Mutating a nanobody against a Deinococcus DUF4258 protein

The target was a DUF4258 domain-containing protein from Deinococcus.

Target sequence: MNAAFDFTTEAVLDWEIEQIHRALDQGQLLFSRHALNELFNDALTEDEALDAISFYDHVSKDFPNNEQGRAAGINFEQTVERGTLRVKVGWRGNYLVITSMIL

Starting nanobody, numbered sequentially rather than by an antibody scheme: QVQLQESGGGLVQPGGSLRLSCAASGFTSSIKIVGWFRQAPGKEREFVAASRASGSTTNYADSVKGRFTISTDNAKNTVYLQMNSLNSGDTAVYYCAARTKHPPGVKGAERWDYWGQGTQVTVSS

Predicted starting complex, target first:
Amino acid sequence: MNAAFDFTTEAVLDWEIEQIHRALDQGQLLFSRHALNELFNDALTEDEALDAISFYDHVSKDFPNNEQGRAAGINFEQTVERGTLRVKVGWRGNYLVITSMIL
Amino acid sequence: QVQLQESGGGLVQPGGSLRLSCAASGFTSSIKIVGWFRQAPGKEREFVAASRASGSTTNYADSVKGRFTISTDNAKNTVYLQMNSLNSGDTAVYYCAARTKHPPGVKGAERWDYWGQGTQVTVSS
């Protein structure tokens, strides 16, 4: 049984953010291989990803979309010197994972 | 209700160092993010640094990166700001702040729930 976010509302709920922040604080927020490649390609650090999740300017929820191949997740956006950093966090099995990072 | 009290301000020569402390009391387990702002005379209160209460992540204004370090001691409910390589542009009243909610943005002073009374830092030759 997979953990999930609440897809009855487009709003990102406090408990959804708290799940992610708890994992972050406990060192349990993982990076996918794809997200690590994006970090290296854009000369970003893991700390910059965690900064965006902690100190975001905007959050949004991605609903699953099988036709577009989009996985569900919470996007954390932070305006930084180089532009807008968007970090997506989703469930993979029982783990919360940073699945993409786009600058 | 959270109460914050700063200490450690004072007069320092350029190139010197100071460590500010901020003691938190009340519902301190509700604090999610702590931070420091500063305000020079005639200017708006500006963001200096933030940390998750756990200490897991930190964020700094560009003007202080590499010189200032925010840290936390949760056993003492205290937040610190270590300020090194001070210059005259660092002269200001420094305010400790805390957040217990998740509004977007950390750099706007209006997004912070609780504030201390401030401590003066003066950098002069």

Nothing here was measured; every structure and every outcome is a computed prediction.

The first mutant, K101->S in CDR3, was a better predicted binder than the starting nanobody. Neither the lysine nor the serine kept up any contact with the target, so the interface offered no explanation for the gain. The mutant became the parent sequence, the design on which further mutations were made and against which they were judged.

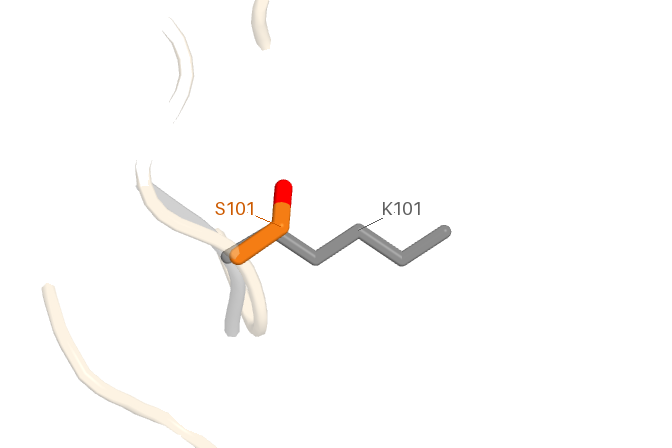
K101->S, with the old side chain in gray and the new in orange; target residues, blue in the close-ups, are too distant to appear here. The close-ups each come from a single predicted structure, whose polar contacts are dashed; the text counts only contacts that most of the models share.

G108->L, also in CDR3, ranked far worse than the parent sequence and was dropped. The glycine had no lasting contact with the target, and the mutant could not be placed on the target with confidence. Glycine allows tight spaces and unusual backbone angles, so leucine may have disturbed the loop itself.

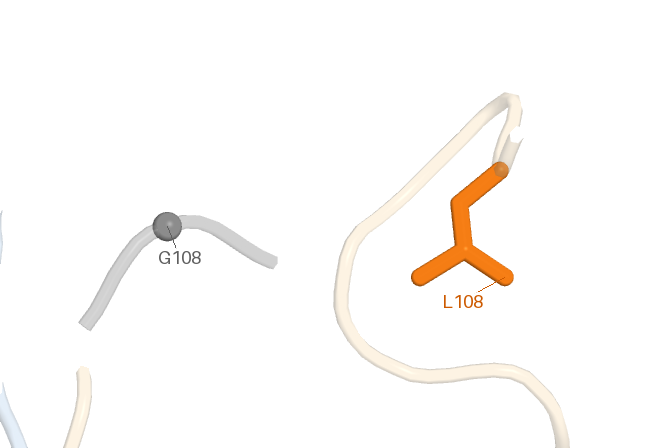
G108->L laid onto the pose of the parent sequence, with no target residue near enough to draw.

Predicted affinity was lower with P104->N. This CDR3 proline had packed against target Y56 and D57, whereas asparagine only grazed those residues and H58. Framework D62 of the nanobody also came close to the like-charged target E81. The proline ring probably supplied a fit that the flexible amide could not, and it was kept.

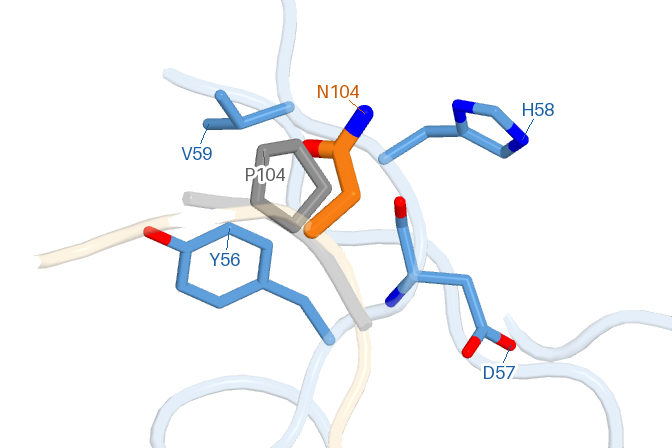
P104->N beside target Y56, D57, H58 and V59.

V106->R was predicted to be strongly deleterious. The CDR3 valine had rested against target F55, and with arginine no reliable complex emerged. A long, charged side chain was probably a poor substitute for a compact hydrophobic one beside this ring, and the valine stayed.

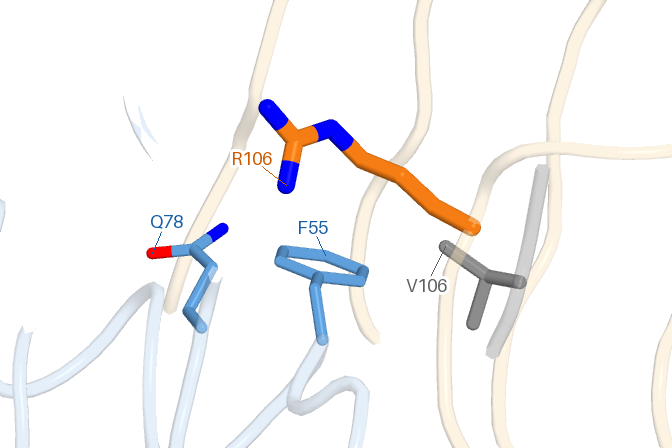
V106->R with target F55 and Q78.

In CDR2, S54->K gave a poorer predicted binder and was rejected. The serine had packed against target D25 and hydrogen bonded to it. Lysine, despite its complementary charge, hardly met D25, and the hydrogen bond from nanobody S56 to that aspartate was lost too. A short, well-placed hydroxyl seemed to matter more here than charge attraction.

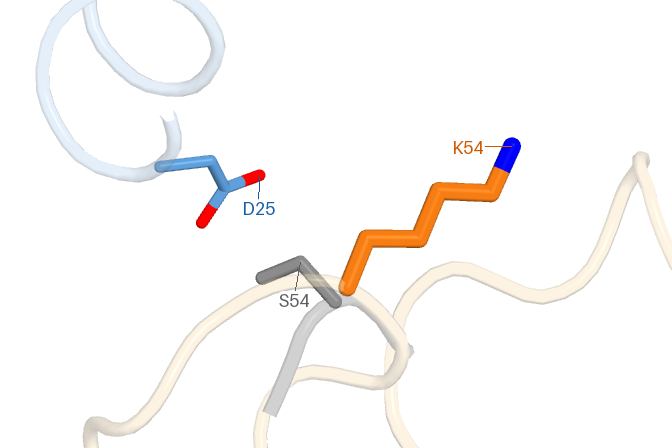
Nanobody S54->K next to target D25.

The R52->Y mutant ranked far worse. In the parent sequence, this CDR2 arginine formed a salt bridge with target D25, hydrogen bonded to target H21, and lay against both of them and target S54. The tyrosine mutant had no dependable binding pose and was discarded. A neutral ring cannot form the salt bridge, which may account for part of the loss.

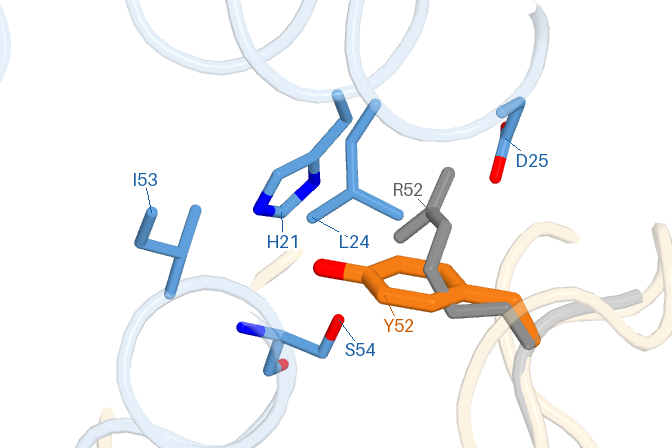
R52->Y superimposed on the pose of the parent sequence, among target H21, L24, D25, I53 and S54.

With P103->F in CDR3, predicted affinity was much lower. The proline had only brushed target Y56, yet the placement of the mutant on the target was uncertain. So faint a contact hardly explained the drop, though the bulky ring may have been difficult to accommodate. The mutation was not kept.

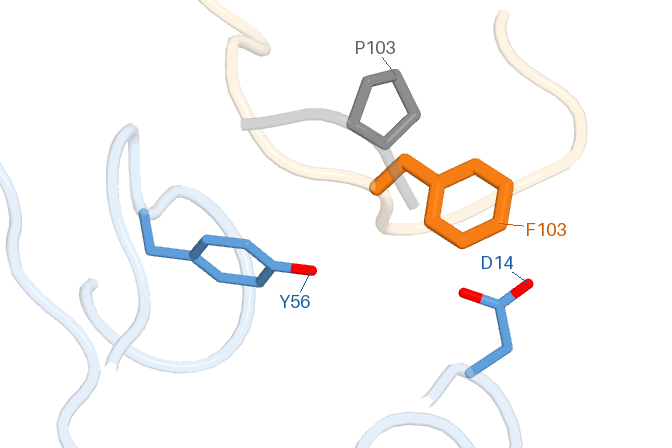
P103->F near target D14 and Y56.

A50->N produced a far poorer predicted binder, leaving the parent sequence unchanged. The methyl group of this CDR2 alanine had sat against target F55, while the asparagine mutant yielded no trustworthy pose. A larger, polar side chain probably fitted badly against the phenyl ring.

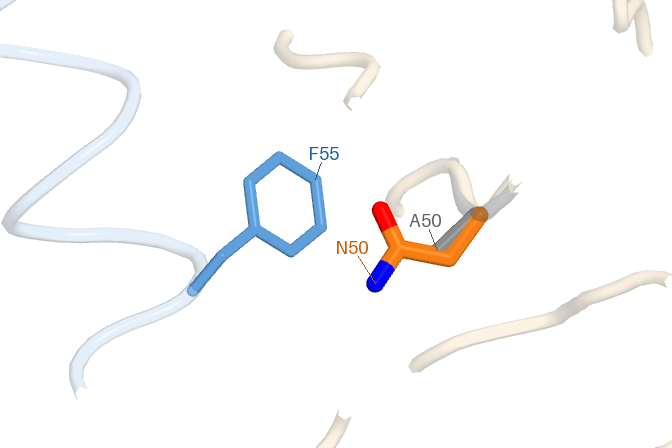
A50->N overlaid on the pose of the parent sequence, with target F55.

T57->R in CDR2 was predicted to be beneficial. Threonine had packed against target L50 and F55 and hydrogen bonded to target S54. Arginine gave up that hydrogen bond but lay along target L24, D47, L50, S54 and F55, and formed salt bridges with target D47 and D51. Its long aliphatic stem and positive tip appeared to suit a hydrophobic patch bordered by acidic residues. This mutant, which also carried S101, became the parent sequence.

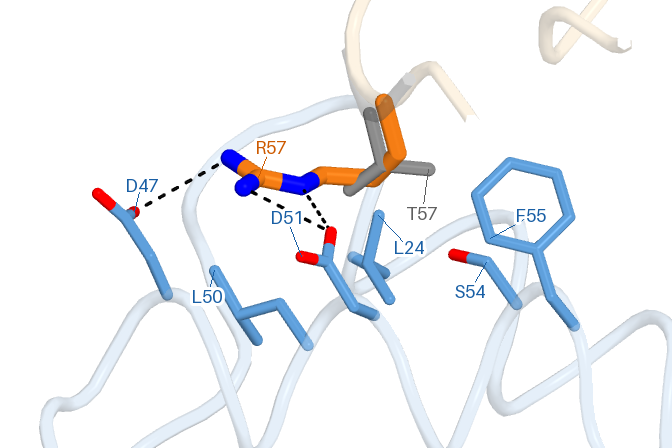
T57->R among target L24, D47, L50, D51, S54 and F55.

Nanobody S54->D ranked far worse than the new parent sequence and was set aside. The hydroxyl that had bonded to target D25 was replaced by a carboxylate, and the complex could no longer be modelled with confidence. Repulsion between the two aspartates was a likely cause. Since lysine had also lost ground, the position seemed to prefer a small, neutral hydrogen bond donor.

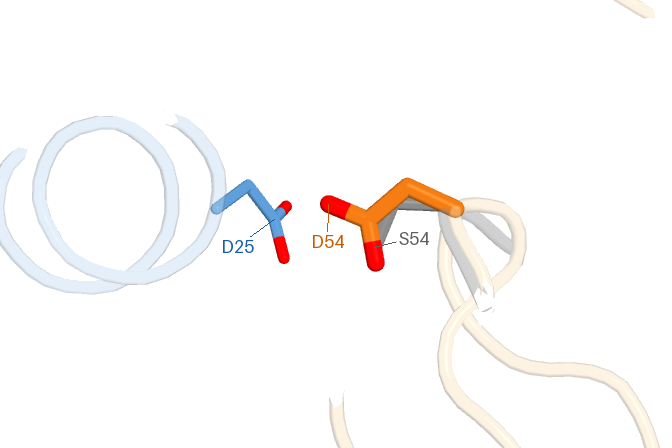
Nanobody S54->D laid onto the pose of the parent sequence, beside target D25.

R52->S lowered predicted affinity greatly. Serine made only glancing contact with target F55, and the arginine's bonds to target H21 and D25 were gone. Packing was also lost between nanobody S54, R57 and P104 and target D25, D47 and D57, respectively. New contacts from nanobody H102 to target D14 and H21 did not compensate. Together with the tyrosine result, this suggested that R52 anchored the surrounding interface, and it was retained.

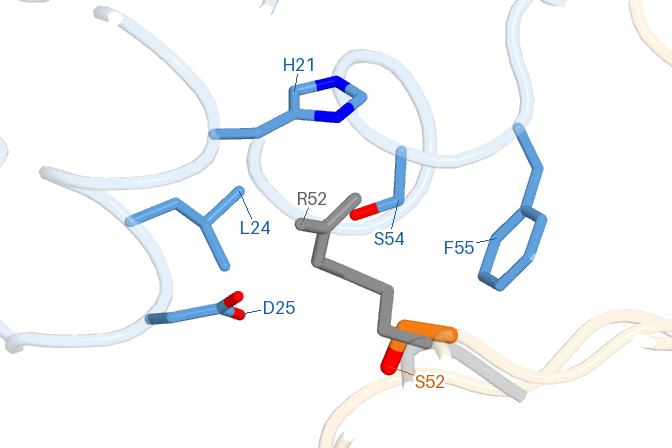
R52->S with target H21, L24, D25, S54 and F55.

The CDR3 mutation H102->S was predicted to be deleterious and was not adopted. The backbone hydrogen bond to target Y56 survived, but the histidine's packing against target D14, I17 and E18 did not. Serine was presumably too short to reach across this face of the target helix.

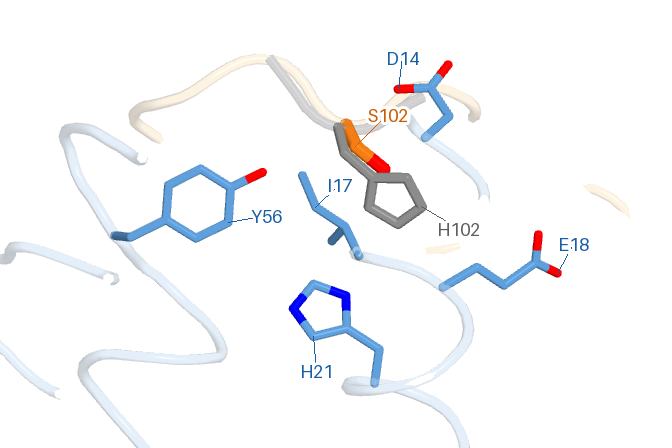
H102->S with target D14, I17, E18, H21 and Y56.

P103->V ranked better and joined S101 and R57 in the parent sequence. Proline had touched target Y56 only lightly, and valine had no persistent target contact, so the contacts did not explain the improvement. Given the large loss with phenylalanine at the same position, a compact side chain may have suited the shape of CDR3.

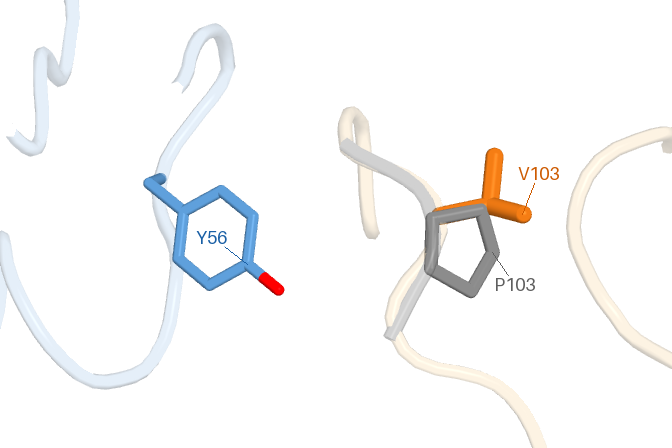
P103->V near target Y56.

G105->T made a much poorer predicted binder. The main-chain hydrogen bond between this CDR3 position and target Y56 remained, threonine added a hydrogen bond to target D57, and nanobody K32 gained a salt bridge with target E18. These added contacts gave no reason for the loss, and they showed that more contacts need not mean a better design. The loop may have needed the backbone freedom of glycine, which was kept.

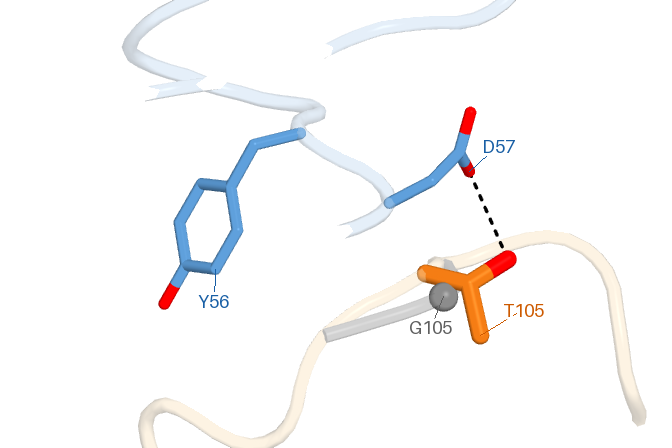
G105->T beside target Y56 and D57.

T58->S in CDR2 was predicted to be roughly neutral. Threonine and serine alike merely skimmed target D51 and F55, so removing a methyl group changed little at the interface. The parent sequence kept its threonine.

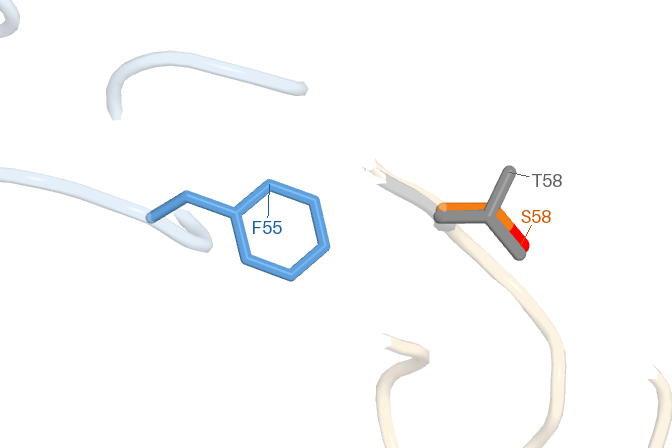
T58->S near target F55.

Predicted affinity was far lower for A50->Y, which was rejected. Tyrosine still packed against target F55, as alanine had, while nanobody R52 gained contact with that ring and nanobody K32 formed a salt bridge with target E18. The contacts alone did not account for the result. Because asparagine had also fared badly, the simplest inference was that only a small side chain fitted comfortably here.

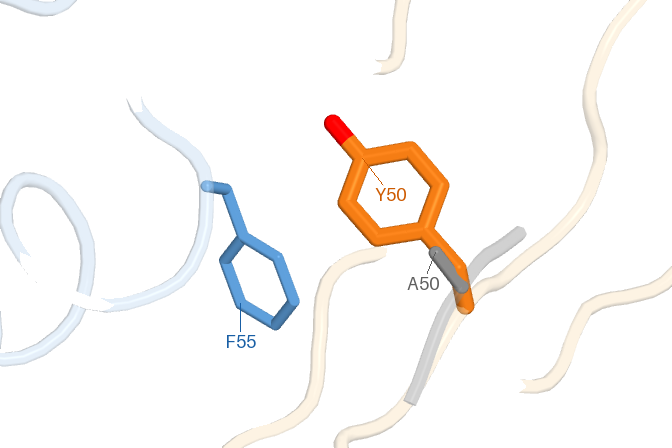
A50->Y against target F55.

The reversion R57->T ranked worse. Threonine recovered its hydrogen bond to target S54 and still met target L50 and F55, but the salt bridges to target D47 and D51 disappeared, along with a hydrogen bond to the D47 backbone and the reach to target L24. Elsewhere, nanobody R52 gained packing with target D25, and nanobody P104 lost it with target H58. The result supported the value of arginine's length and charge, and R57 remained.

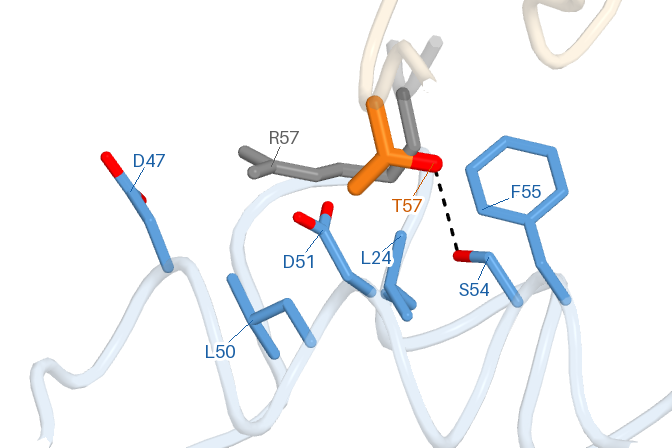
R57->T among target L24, D47, L50, D51, S54 and F55.

P104->L was predicted to be highly deleterious and was discarded. Proline had lain against target Y56, D57 and H58, whereas leucine scarcely reached Y56. The main-chain hydrogen bond with target Y56 moved from nanobody G105 to V106, and nanobody H102 picked up contacts with target H21, suggesting that the loop had slipped. With both a polar and a hydrophobic replacement ranking worse, the shape and rigidity of proline seemed to be what counted.

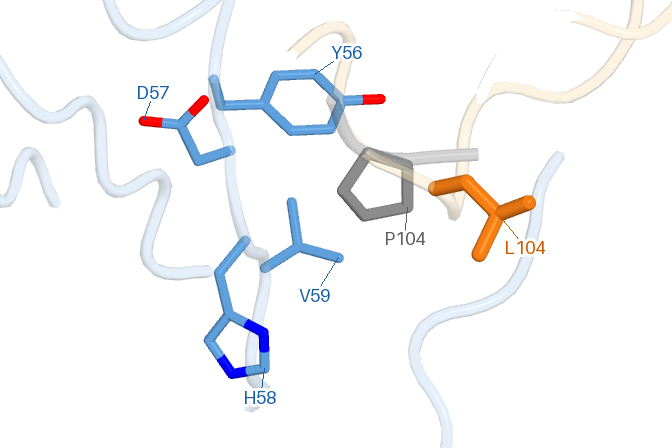
P104->L beside target Y56, D57, H58 and V59.

The best design overall was K101->S + T57->R + P103->V. It was a far better predicted binder than the starting nanobody, and its interface was modelled with confidence.

Final sequence: QVQLQESGGGLVQPGGSLRLSCAASGFTSSIKIVGWFRQAPGKEREFVAASRASGSRTNYADSVKGRFTISTDNAKNTVYLQMNSLNSGDTAVYYCAARTSHVPGVKGAERWDYWGQGTQVTVSS

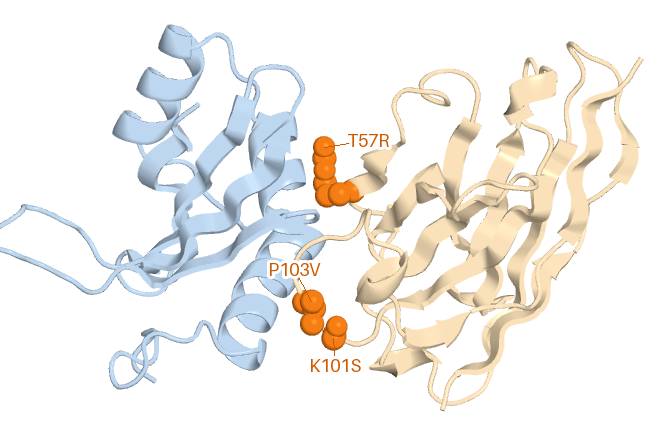
The whole final complex, with the target in pale blue, the nanobody in pale orange and the side chains changed by K101->S + T57->R + P103->V as orange spheres.

The predictions favored a binder that surrounded target F55 with CDR2 and CDR3 while engaging the acidic residues nearby. In CDR2, they favored arginine at 57 for target D47, D51 and the adjoining hydrophobic patch, arginine at 52 for target H21 and D25, a small hydroxyl at 54 for target D25, and a small alanine at 50 against target F55. Nanobody S56 and N59 also contacted the target but were never varied.

In CDR3, the predictions favored histidine at 102 against the target helix, proline at 104 against target Y56 to H58, glycine at 105 for backbone pairing with target Y56, and a compact hydrophobic valine at 106 on target F55. Serine at 101 and valine at 103 helped without any steady contact. The changes to avoid were larger side chains at nanobody positions 50, 105 and 108, an aromatic ring at 103, either charge at 54, arginine at 106, and replacement of R52, H102 or P104.